The binder covered a mixed surface on the target: exposed tyrosines and a lysine on neighboring strands, a greasy patch where loops run into short helices, and acidic residues along one edge. The target was a bacterial YCII-related domain-containing protein, and the binder was an antibody Fv with a heavy chain (HC) and a light chain (LC).

Target sequence: MAKAIKVSDLYSQPPGEFYLLYNLTMIIVLDRKITPEEFENAKEVYPDYIKTVVDTEKSVMAVGGEFHIDCEEALISQGSKLENLYGGGYRVSTKEVEYIAMSNFKPVLNKITYEVMDHEIRKKIYSLTKEYLEI
Starting binder: VH: QVKLQQSGAEFVKAGASVKLSCKTSGYITPDFHVHWVKQSPGQGLEWIGEIDLVAEVTNYNQKFKGKATLTVDKSSSTAYMHLNSLTSEDSAVYYCTSMLGPYNSWGQGTTVTVSS VL: DIELTQSPLSLPVSLGDQASISCTSSQSFLGRNGIIRLHWYLQKPGQSPKLLIYTVSNRDSGVPDRFSGSGSGTDFTLKISRVEAADLGIYFCSQRHLGLVTFGGGTKLEIK

The predicted pose of the binder on its target:
Amino acid sequence: MAKAIKVSDLYSQPPGEFYLLYNLTMIIVLDRKITPEEFENAKEVYPDYIKTVVDTEKSVMAVGGEFHIDCEEALISQGSKLENLYGGGYRVSTKEVEYIAMSNFKPVLNKITYEVMDHEIRKKIYSLTKEYLEI
Amino acid sequence: QVKLQQSGAEFVKAGASVKLSCKTSGYITPDFHVHWVKQSPGQGLEWIGEIDLVAEVTNYNQKFKGKATLTVDKSSSTAYMHLNSLTSEDSAVYYCTSMLGPYNSWGQGTTVTVSS
Amino acid sequence: DIELTQSPLSLPVSLGDQASISCTSSQSFLGRNGIIRLHWYLQKPGQSPKLLIYTVSNRDSGVPDRFSGSGSGTDFTLKISRVEAADLGIYFCSQRHLGLVTFGGGTKLEIK
Repeated sequence: MAKAIKVSDLYSQPPGEFYLLYNLTMIIVLDRKITPEEFENAKEVYPDYIKTVVDTEKSVMAVGGEFHIDCEEALISQGSKLENLYGGGYRVSTKEVEYIAMSNFKPVLNKITYEVMDHEIRKKIYSLTKEYLEI
Repeated sequence: QVKLQQSGAEFVKAGASVKLSCKTSGYITPDFHVHWVKQSPGQGLEWIGEIDLVAEVTNYNQKFKGKATLTVDKSSSTAYMHLNSLTSEDSAVYYCTSMLGPYNSWGQGTTVTVSS
Repeated sequence: DIELTQSPLSLPVSLGDQASISCTSSQSFLGRNGIIRLHWYLQKPGQSPKLLIYTVSNRDSGVPDRFSGSGSGTDFTLKISRVEAADLGIYFCSQRHLGLVTFGGGTKLEIK
């Protein structure tokens, strides 16, 4: 019987207490352009930065909150596969897309950099982030 | 498991600047923010701000905007706090800390002493 | 900004007593995710603060079960059911809400 991969298994830590207490951060999952109210909520922790995780297969993204891992968990809970998830961000003042997150480091999947380096994946992240977050 | 090692004591004259360091090691969380906290002699704790070690996203207590600047060196996993225009009111112990639930960790503190 | 007011400022006790420390916030800080980010720290002389309780009531690893946290809304309490010498020091509450962190002024637990 195959078990679902939990995010906690990637970090070799006792998982339940951390993620139970922190993964309830306000996260917005988008498959369409963010509303103005949602946009203000996504900036609540960092006024000029929105943390993002993109599912490049399903073309959805989770945004906001304090940690990229919370965005990742939100997508996994809705059926995303870990291998398709990439963390980044959106700088509100400059409207720039960023491709770096500590959660991108997933050695089990041979992903050993914080920055997304694959050009096609970066293009997908850019496209979705601009489409969903630029208002 | 995350360990925070702070730089040594600083003895500086008023008007000078100082740059404090906080080297992180070990690994326990998917995101890592370094927070800075001031404790003046006989006083409580004041939050200065935070920085995401990888994304370099900063967030400051309004009181410390213009006084403190937070930076990181991702290659060495080291956070820095630059304090400018020092006065005797800046004499304190400065801590770096993860401030993260069950993964909370504090550096040993760096004492800054400002002389006139 | 949220202000945290601790009481008492000094709490003299005898060893073996029950102790109770209050932390009251100027406004509610319930997150949209239902989490109240209210934490308790103990700072012993010459040491860094150490986490005792996170998110109102969860003990950090290695913290004895004689420590308990409770509260809701704006009123939070740390209780020590049987004070030991190792429990003496200054207790701080802290909160995080909307990207800002504040600390209470501290409560010194000391021997009568």

Residues are numbered sequentially along each chain, so the numbers will not match standard antibody schemes. Interfaces and outcomes alike were computed from model-built complexes; nothing was measured.

In the starting model, the HC did most of the work. HC Asp31 and HC Asp52 both formed salt bridges with target Lys51, and HC Asp31 also reached target Phe67, His68 and Ile69. HC Val54 sat against target Ile100, Met102 and Tyr114, while HC Val57 lay on target Tyr46 and Tyr49. On the LC side, Arg96 paired with target Glu66 and Leu98 rested on target Glu44. Each variant below was built on the parent sequence, meaning the best design up to that point.

### Variant 1: two HC loops and one LC loop

HC Thr29 became Ser, HC Ala55 became Asn, and LC Asn58 became Lys. The modelled interface improved, and all three replacements entered the parent sequence. At the start, HC Ala55, in CDR-H2, offered only a backbone hydrogen bond to target Arg91. Asn55 kept that bond, and its side chain added hydrogen bonds to target Tyr49, Glu98 and the backbone of Ile100. The pose shifted, costing HC Asp31 its salt bridge with target Lys51. The polar Asn side chain probably helped, since neither of the other positions gained a contact, but the three changes were not separated.

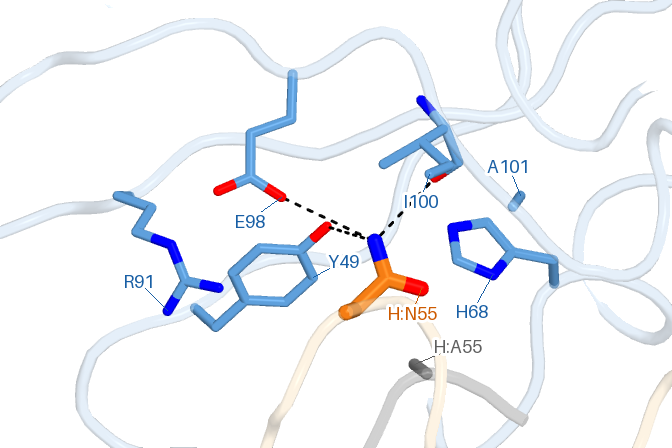
HC Ala55 to Asn, old side chain in gray and new one in orange, with target Tyr49, His68, Arg91, Glu98, Ile100 and Ala101 in blue. These views use one predicted model apiece and draw its polar contacts as dashes; the text follows the consensus of the predictions, so the two can differ.

### Variant 2: aromatics in CDR-H1 and CDR-L3

This variant combined HC His33 to Tyr, LC His97 to Tyr and LC Leu98 to Phe. The modelled interface deteriorated sharply, and the parent sequence stood. Before the change, HC His33 packed against target Phe67 and LC Leu98 against target Thr25 and Glu44, while LC His97 made only marginal contact. Afterwards the model could not settle on a trustworthy arrangement, so there are no new contacts to interpret. The added aromatic bulk may have been hard to accommodate, though which replacement mattered most is unknown.

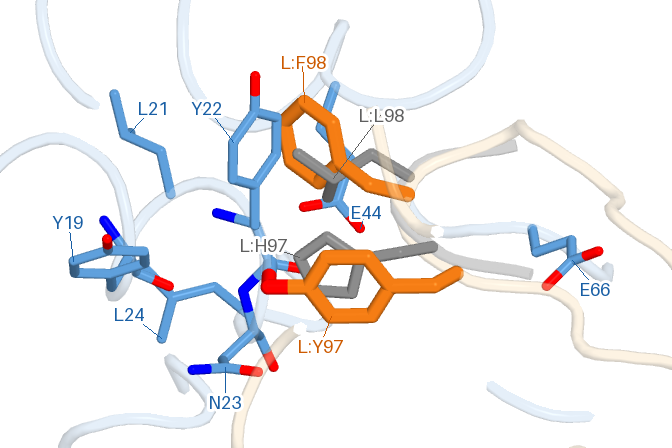
LC Leu98 to Phe and LC His97 to Tyr, near target Tyr19, Leu21, Tyr22, Asn23, Leu24, Glu44 and Glu66.

### Variant 3: two acidic residues in CDR-H2

HC Asp52 was lengthened to Glu, and HC Asn55 was changed to Asp. The modelled interface deteriorated, so neither was kept. In the parent sequence, HC Asp52 held target Lys51 through a salt bridge, and HC Asn55 bonded to target Tyr49, Glu98 and the backbone of Ile100. No dependable pose emerged for the variant. One plausible contributor is charge: Asp55 would have brought a negative group close to target Glu98, which is also acidic.

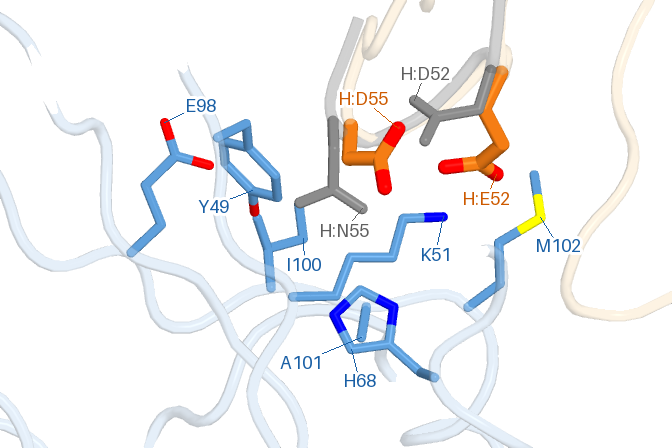
HC Asn55 to Asp and HC Asp52 to Glu, with the variant laid onto the earlier design's pose, near target Tyr49, Lys51, His68, Glu98, Ile100, Ala101 and Met102.

### Variant 4: three positions in the LC

LC Asn33 was replaced by Ile, LC Arg37 by Asn and LC Leu98 by Ile. The modelled interface was essentially unchanged, and the parent sequence was retained. LC Arg37 had formed a salt bridge with target Glu66; uncharged Asn37 could not, and touched nothing consistently. LC Ile98 still packed on target Glu44 but lost Thr25. Meanwhile the pose moved, and HC Asp31 regained a hydrogen bond to the backbone of target His68. That gain may have offset the lost charge pairing.

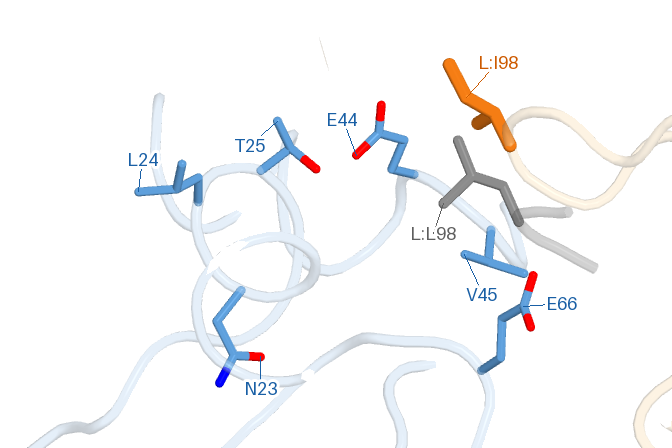
LC Leu98 to Ile, near target Asn23, Leu24, Thr25, Glu44, Val45 and Glu66.

### Variant 5: CDR-H1 and CDR-L1

Here HC Pro30 became Thr and LC Arg32 became Ser. The modelled interface improved, and both replacements were carried forward. Neither new side chain made a strong contact of its own: HC Thr30 lost Pro30's packing on target Ser103, and LC Ser32 only grazed its surroundings. The visible gains came from neighbors after a shift in pose. HC Asp31 recovered its salt bridge with target Lys51 and its bond to the backbone of target His68, while HC Tyr27 packed on target Phe105. The restored charge pairing is a likely source of the improvement, but the contacts do not show which replacement allowed it.

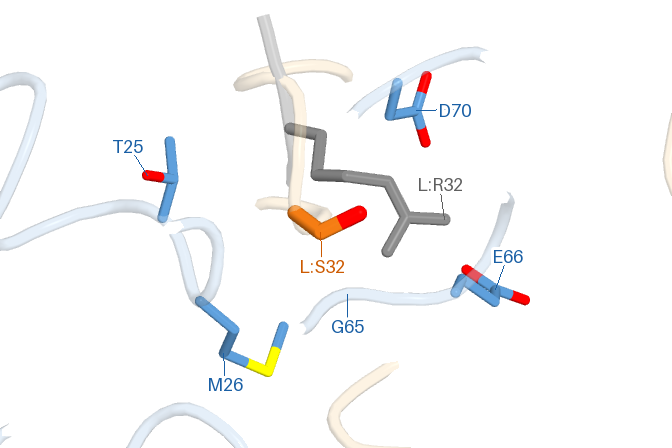
LC Arg32 to Ser, with the old binder laid onto the new pose, near target Thr25, Met26, Gly65, Glu66 and Asp70.

### Variant 6: a trimmed Ile and a large ring

HC Ile28 was shortened to Val, and HC Asn55 was replaced by Phe. The modelled interface deteriorated sharply, leaving the parent sequence in place. HC Ile28 had made only a glancing contact with target Met102. HC Asn55 contributed more, with a side-chain hydrogen bond to target Tyr49 and a backbone bond to target Arg91. The model lost confidence in the pose. Phe is bulky and cannot form the side-chain hydrogen bond, which probably counted against it, although the two changes were made together.

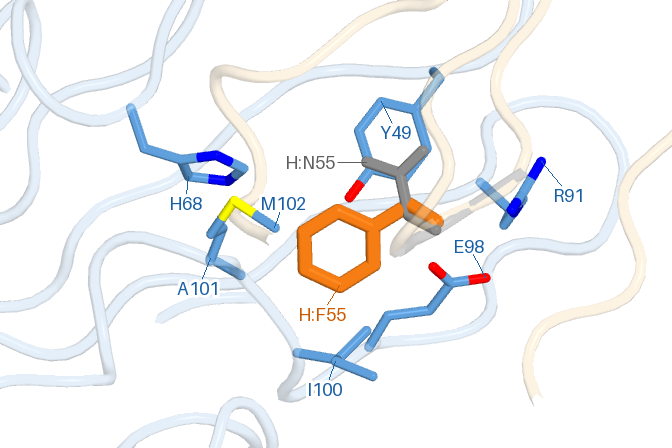
HC Asn55 to Phe, with the variant laid onto the earlier design's pose, near target Tyr49, His68, Arg91, Glu98, Ile100, Ala101 and Met102.

### Variant 7: larger residues in CDR-L1

LC Ser32 became Tyr and LC Gly34 became Ile. The modelled interface deteriorated, and the parent sequence was unaltered. LC Ser32 had lain loosely against a stretch of target running from Thr25 to Ile27 and from Gly65 to Glu66, as well as Asp70. Tyr32 touched only Leu24 and Thr25, also weakly. LC Ile34 gained a backbone hydrogen bond to target Asn23 as the pose shifted. These contacts do not clearly account for the decline; added bulk is a possible reason.

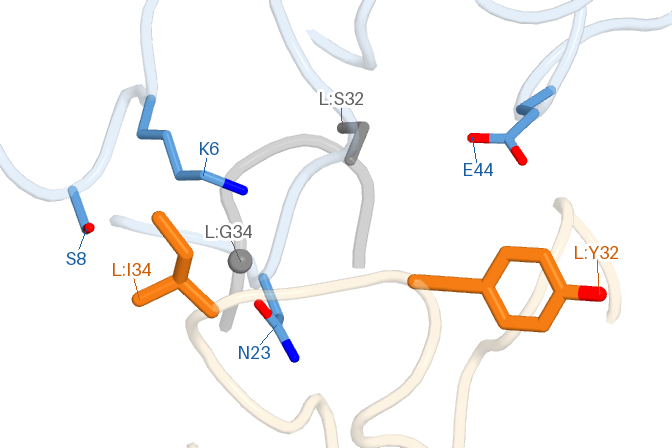
LC Ser32 to Tyr and LC Gly34 to Ile, with the old binder laid onto the new pose, near target Lys6, Ser8, Asn23 and Glu44.

### Variant 8: one HC and two LC positions

The replacements were HC Asn55 to Ala, LC Ser32 to Arg and LC Leu98 to Gly. The modelled interface deteriorated, and none was adopted. HC Ala55 lost the hydrogen bonds to target Tyr49 and Arg91, leaving weak contact. LC Gly98 likewise gave up the packing of Leu98 on target Glu44. LC Arg32, by contrast, gained packing and a hydrogen bond with target Asn41. That gain evidently did not make up for losing polar and nonpolar side chains elsewhere, though the separate costs cannot be assigned.

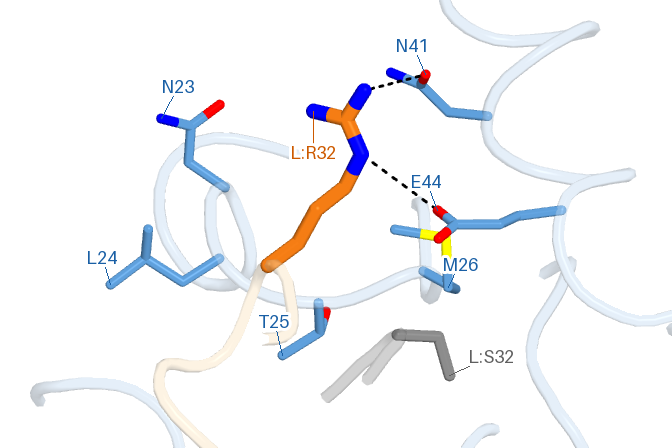
LC Ser32 to Arg, with the old binder laid onto the new pose, near target Asn23, Leu24, Thr25, Met26, Asn41 and Glu44.

### Variant 9: a charge reversal in the HC

HC Tyr27 became Leu, HC Asp31 became Arg, and HC Glu50 became Gly. The modelled interface stayed about the same, so the parent sequence was kept. HC Asp31 had paired with target Lys51 and bonded to target His68. Arg31 instead formed salt bridges with target Asp70 and Glu73, while packing on Phe67 and Ile69. HC Leu27 lost its predecessor's packing on target Phe105. With acidic and basic target residues both within reach, one set of charge pairs may have substituted for another.

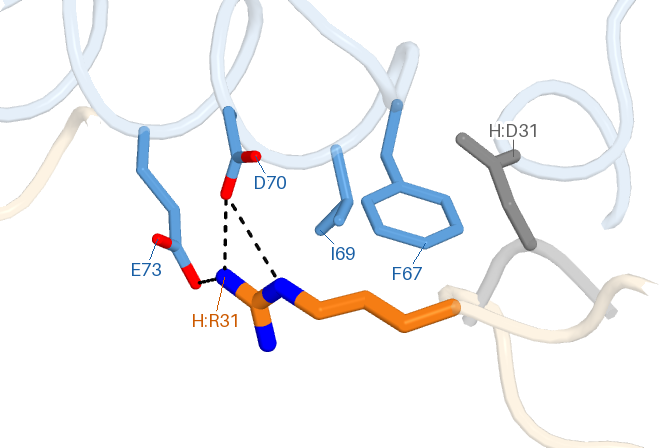
HC Asp31 to Arg, with the old binder laid onto the new pose, near target Phe67, Ile69, Asp70 and Glu73.

### Variant 10: CDR-H2 and CDR-L1

HC Val57 was changed to Thr and LC Gly31 to Lys. The modelled interface deteriorated, and the parent sequence was not updated. HC Val57 had packed on target Tyr46 and Tyr49. Thr57 kept Tyr49 and gained a hydrogen bond to target Arg91, but lost Tyr46. LC position 31 had no steady target contact with either residue. The more polar Thr was probably a poorer partner for the tyrosines, even with its extra hydrogen bond.

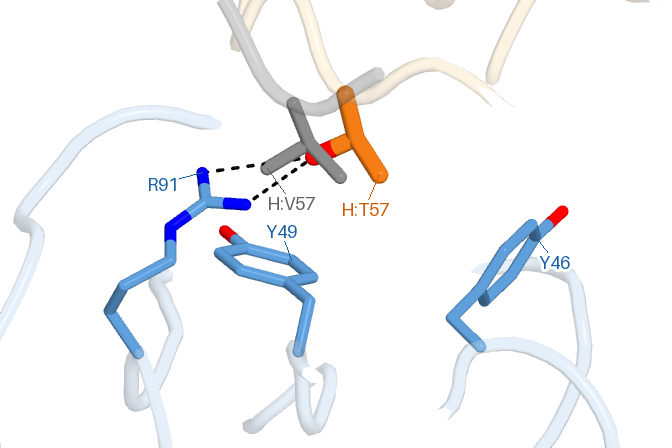
HC Val57 to Thr, near target Tyr46, Tyr49 and Arg91.

### Variant 11: Leu, Gln and Ala

This variant carried HC Thr30 to Leu, HC Asn55 to Gln and LC Ser32 to Ala. The modelled interface deteriorated sharply, and all three were set aside. HC Thr30 and LC Ser32 had been only lightly engaged, whereas HC Asn55 bonded to target Tyr49 and, through its backbone, to target Arg91. No reliable pose was found. Gln has the same amide as Asn on a longer chain, so length may have been a problem at position 55, but the other changes could have contributed.

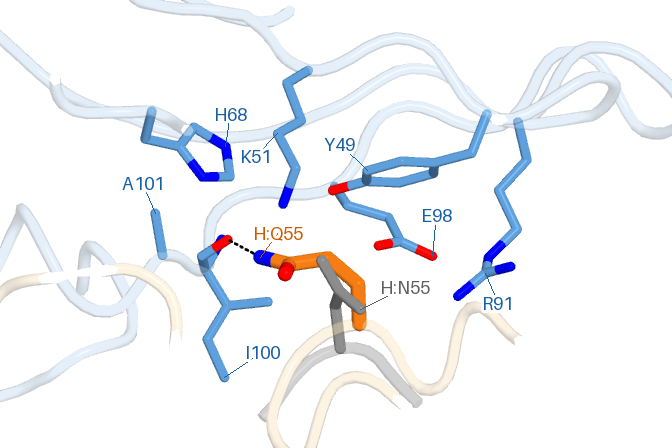
HC Asn55 to Gln, near target Tyr49, Lys51, His68, Arg91, Glu98, Ile100 and Ala101.

### Variant 12: three changes to Leu

HC Phe32, HC Val57 and LC His97 were all replaced by Leu. The modelled interface improved, and the parent sequence took on all three. HC Leu32 still packed on target Met102, and HC Leu57 on target Tyr46 and Tyr49; LC position 97 remained out of steady contact. Nearby, HC Tyr27 gained a hydrogen bond to the backbone of target Phe105, HC His33 gained one to the backbone of target Glu66, and HC Thr30 packed on target Ile69. HC Asn55 lost its packing on Tyr49 and its backbone bond to Arg91. Leu's extra nonpolar surface at position 57 may have helped, but the gain belongs to the group.

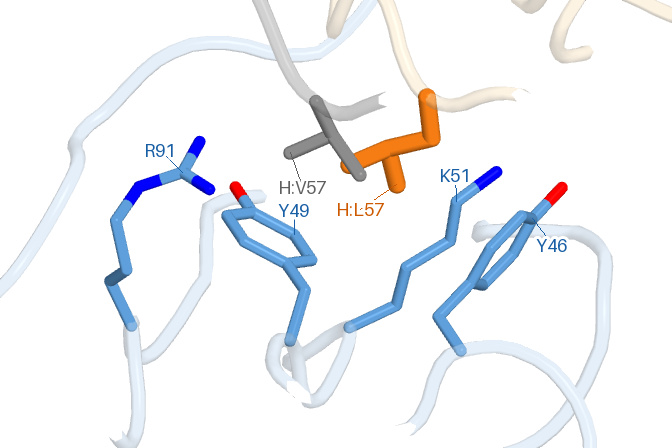
HC Val57 to Leu, near target Tyr46, Tyr49, Lys51 and Arg91.

### Variant 13: His, Glu and Met

HC Ser29 became His, HC Leu57 became Glu, and LC Leu98 became Met. The modelled interface deteriorated sharply, and the parent sequence held. HC Leu57 had packed on target Tyr46 and Tyr49, and LC Leu98 on target Met26 and Glu44; HC Ser29 was peripheral. The model no longer gave a credible pose. A charged Glu is a poor replacement for a nonpolar residue resting on tyrosines, which probably contributed.

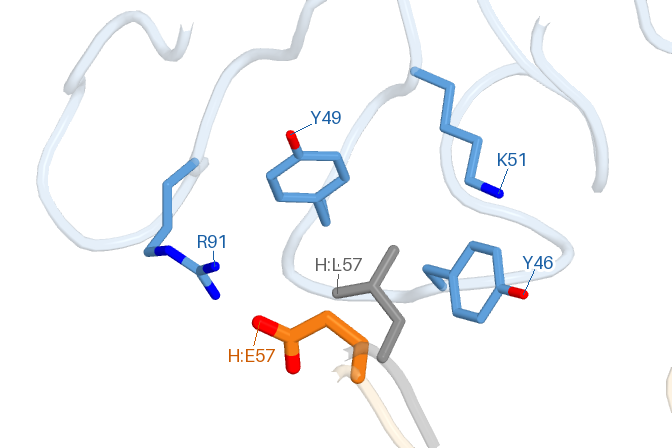
HC Leu57 to Glu, with the variant laid onto the earlier design's pose, near target Tyr46, Tyr49, Lys51 and Arg91.

### Variant 14: side chains cut back in the HC

HC Ser29 and HC His33 were both reduced to Ala, and HC Asp52 to Gly. The modelled interface deteriorated sharply, so nothing was carried forward. HC His33 had bonded to target Lys51 and the backbone of Glu66 while packing on Phe67, and HC Asp52 had formed a salt bridge with Lys51. Ala and Gly cannot supply those side-chain interactions, a likely reason that no convincing pose remained.

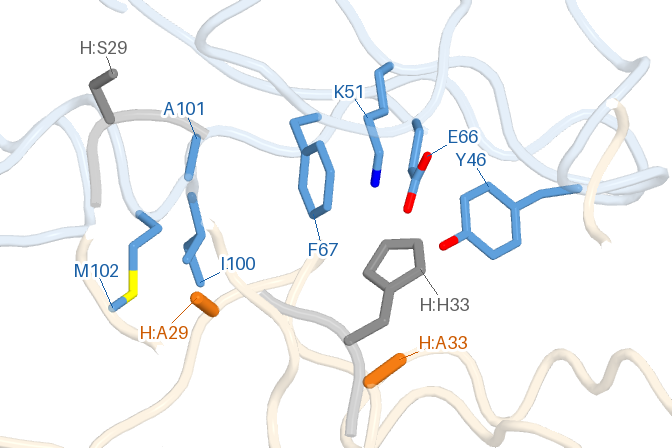
HC His33 to Ala and HC Ser29 to Ala, near target Tyr46, Lys51, Glu66, Phe67, Ile100, Ala101 and Met102.

### Variant 15: polar and acidic changes in the HC

HC Ser29 was replaced by Asp, HC Asp52 by Glu and HC Val54 by Thr. The modelled interface deteriorated, and the parent sequence remained. HC Glu52 preserved the salt bridge with target Lys51. HC Val54, however, had packed on target Ile100, Ala101, Met102 and Tyr114, and Thr54 kept only Ile100. HC His33 also exchanged its bond to Lys51 for one to target Tyr46. The loss of nonpolar packing at position 54 is the plainest explanation, though not an isolated one.

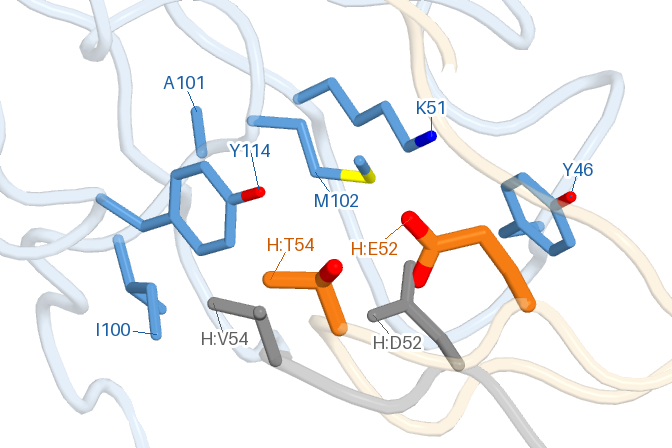
HC Val54 to Thr and HC Asp52 to Glu, near target Tyr46, Lys51, Ile100, Ala101, Met102 and Tyr114.

### The final design

The best design overall was the parent sequence established by variant 12. Its modelled interface was greatly improved over the starting one, and its pose was predicted with confidence.

Final binder: VH: QVKLQQSGAEFVKAGASVKLSCKTSGYISTDLHVHWVKQSPGQGLEWIGEIDLVNELTNYNQKFKGKATLTVDKSSSTAYMHLNSLTSEDSAVYYCTSMLGPYNSWGQGTTVTVSS VL: DIELTQSPLSLPVSLGDQASISCTSSQSFLGSNGIIRLHWYLQKPGQSPKLLIYTVSKRDSGVPDRFSGSGSGTDFTLKISRVEAADLGIYFCSQRLLGLVTFGGGTKLEIK

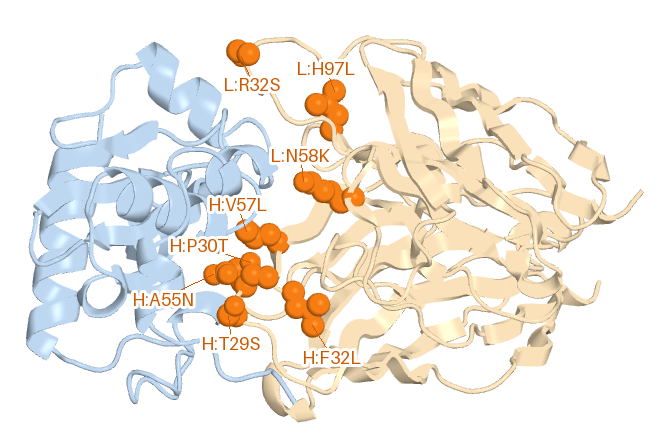
The whole final complex, with the target in pale blue, the binder in pale orange, and side chains that differ from the start shown as orange spheres.

### What this target wants from a binder

The predictions favored an HC that combined charge, compact polarity and nonpolar packing. Target Lys51 called for an acidic partner, supplied by HC Asp31 and Asp52. Glu at position 52 could keep the salt bridge, but both variants carrying it scored worse alongside other changes. Position 31 was more forgiving, since Arg found acidic partners in target Asp70 and Glu73.

HC position 55 favored Asn, small and able to hydrogen-bond through its side chain. Variants with Ala, Asp, Phe or Gln there all fared worse, though always with companion changes. HC His33 is best left alone, as both Tyr and Ala appeared in sharply worse variants.

HC positions 54 and 57 favored nonpolar side chains, Val and Leu respectively, against the target's Ile100 to Met102 stretch and its Tyr46 and Tyr49. Thr at either position, or Glu at 57, accompanied a decline.

On the LC, Arg37 and Arg96 answered target Glu66, although losing Arg37 was tolerated once. Leu98 suited its place beside Met26 and Glu44; Ile was neutral, while Phe, Gly and Met came with losses. At LC position 32, small Ser was favored over Tyr, Arg or Ala, with the reason still unsettled. The safest course is to protect the charge pairs, keep position 55 compact and polar, and avoid polar replacements where the HC rests on nonpolar or tyrosine surface.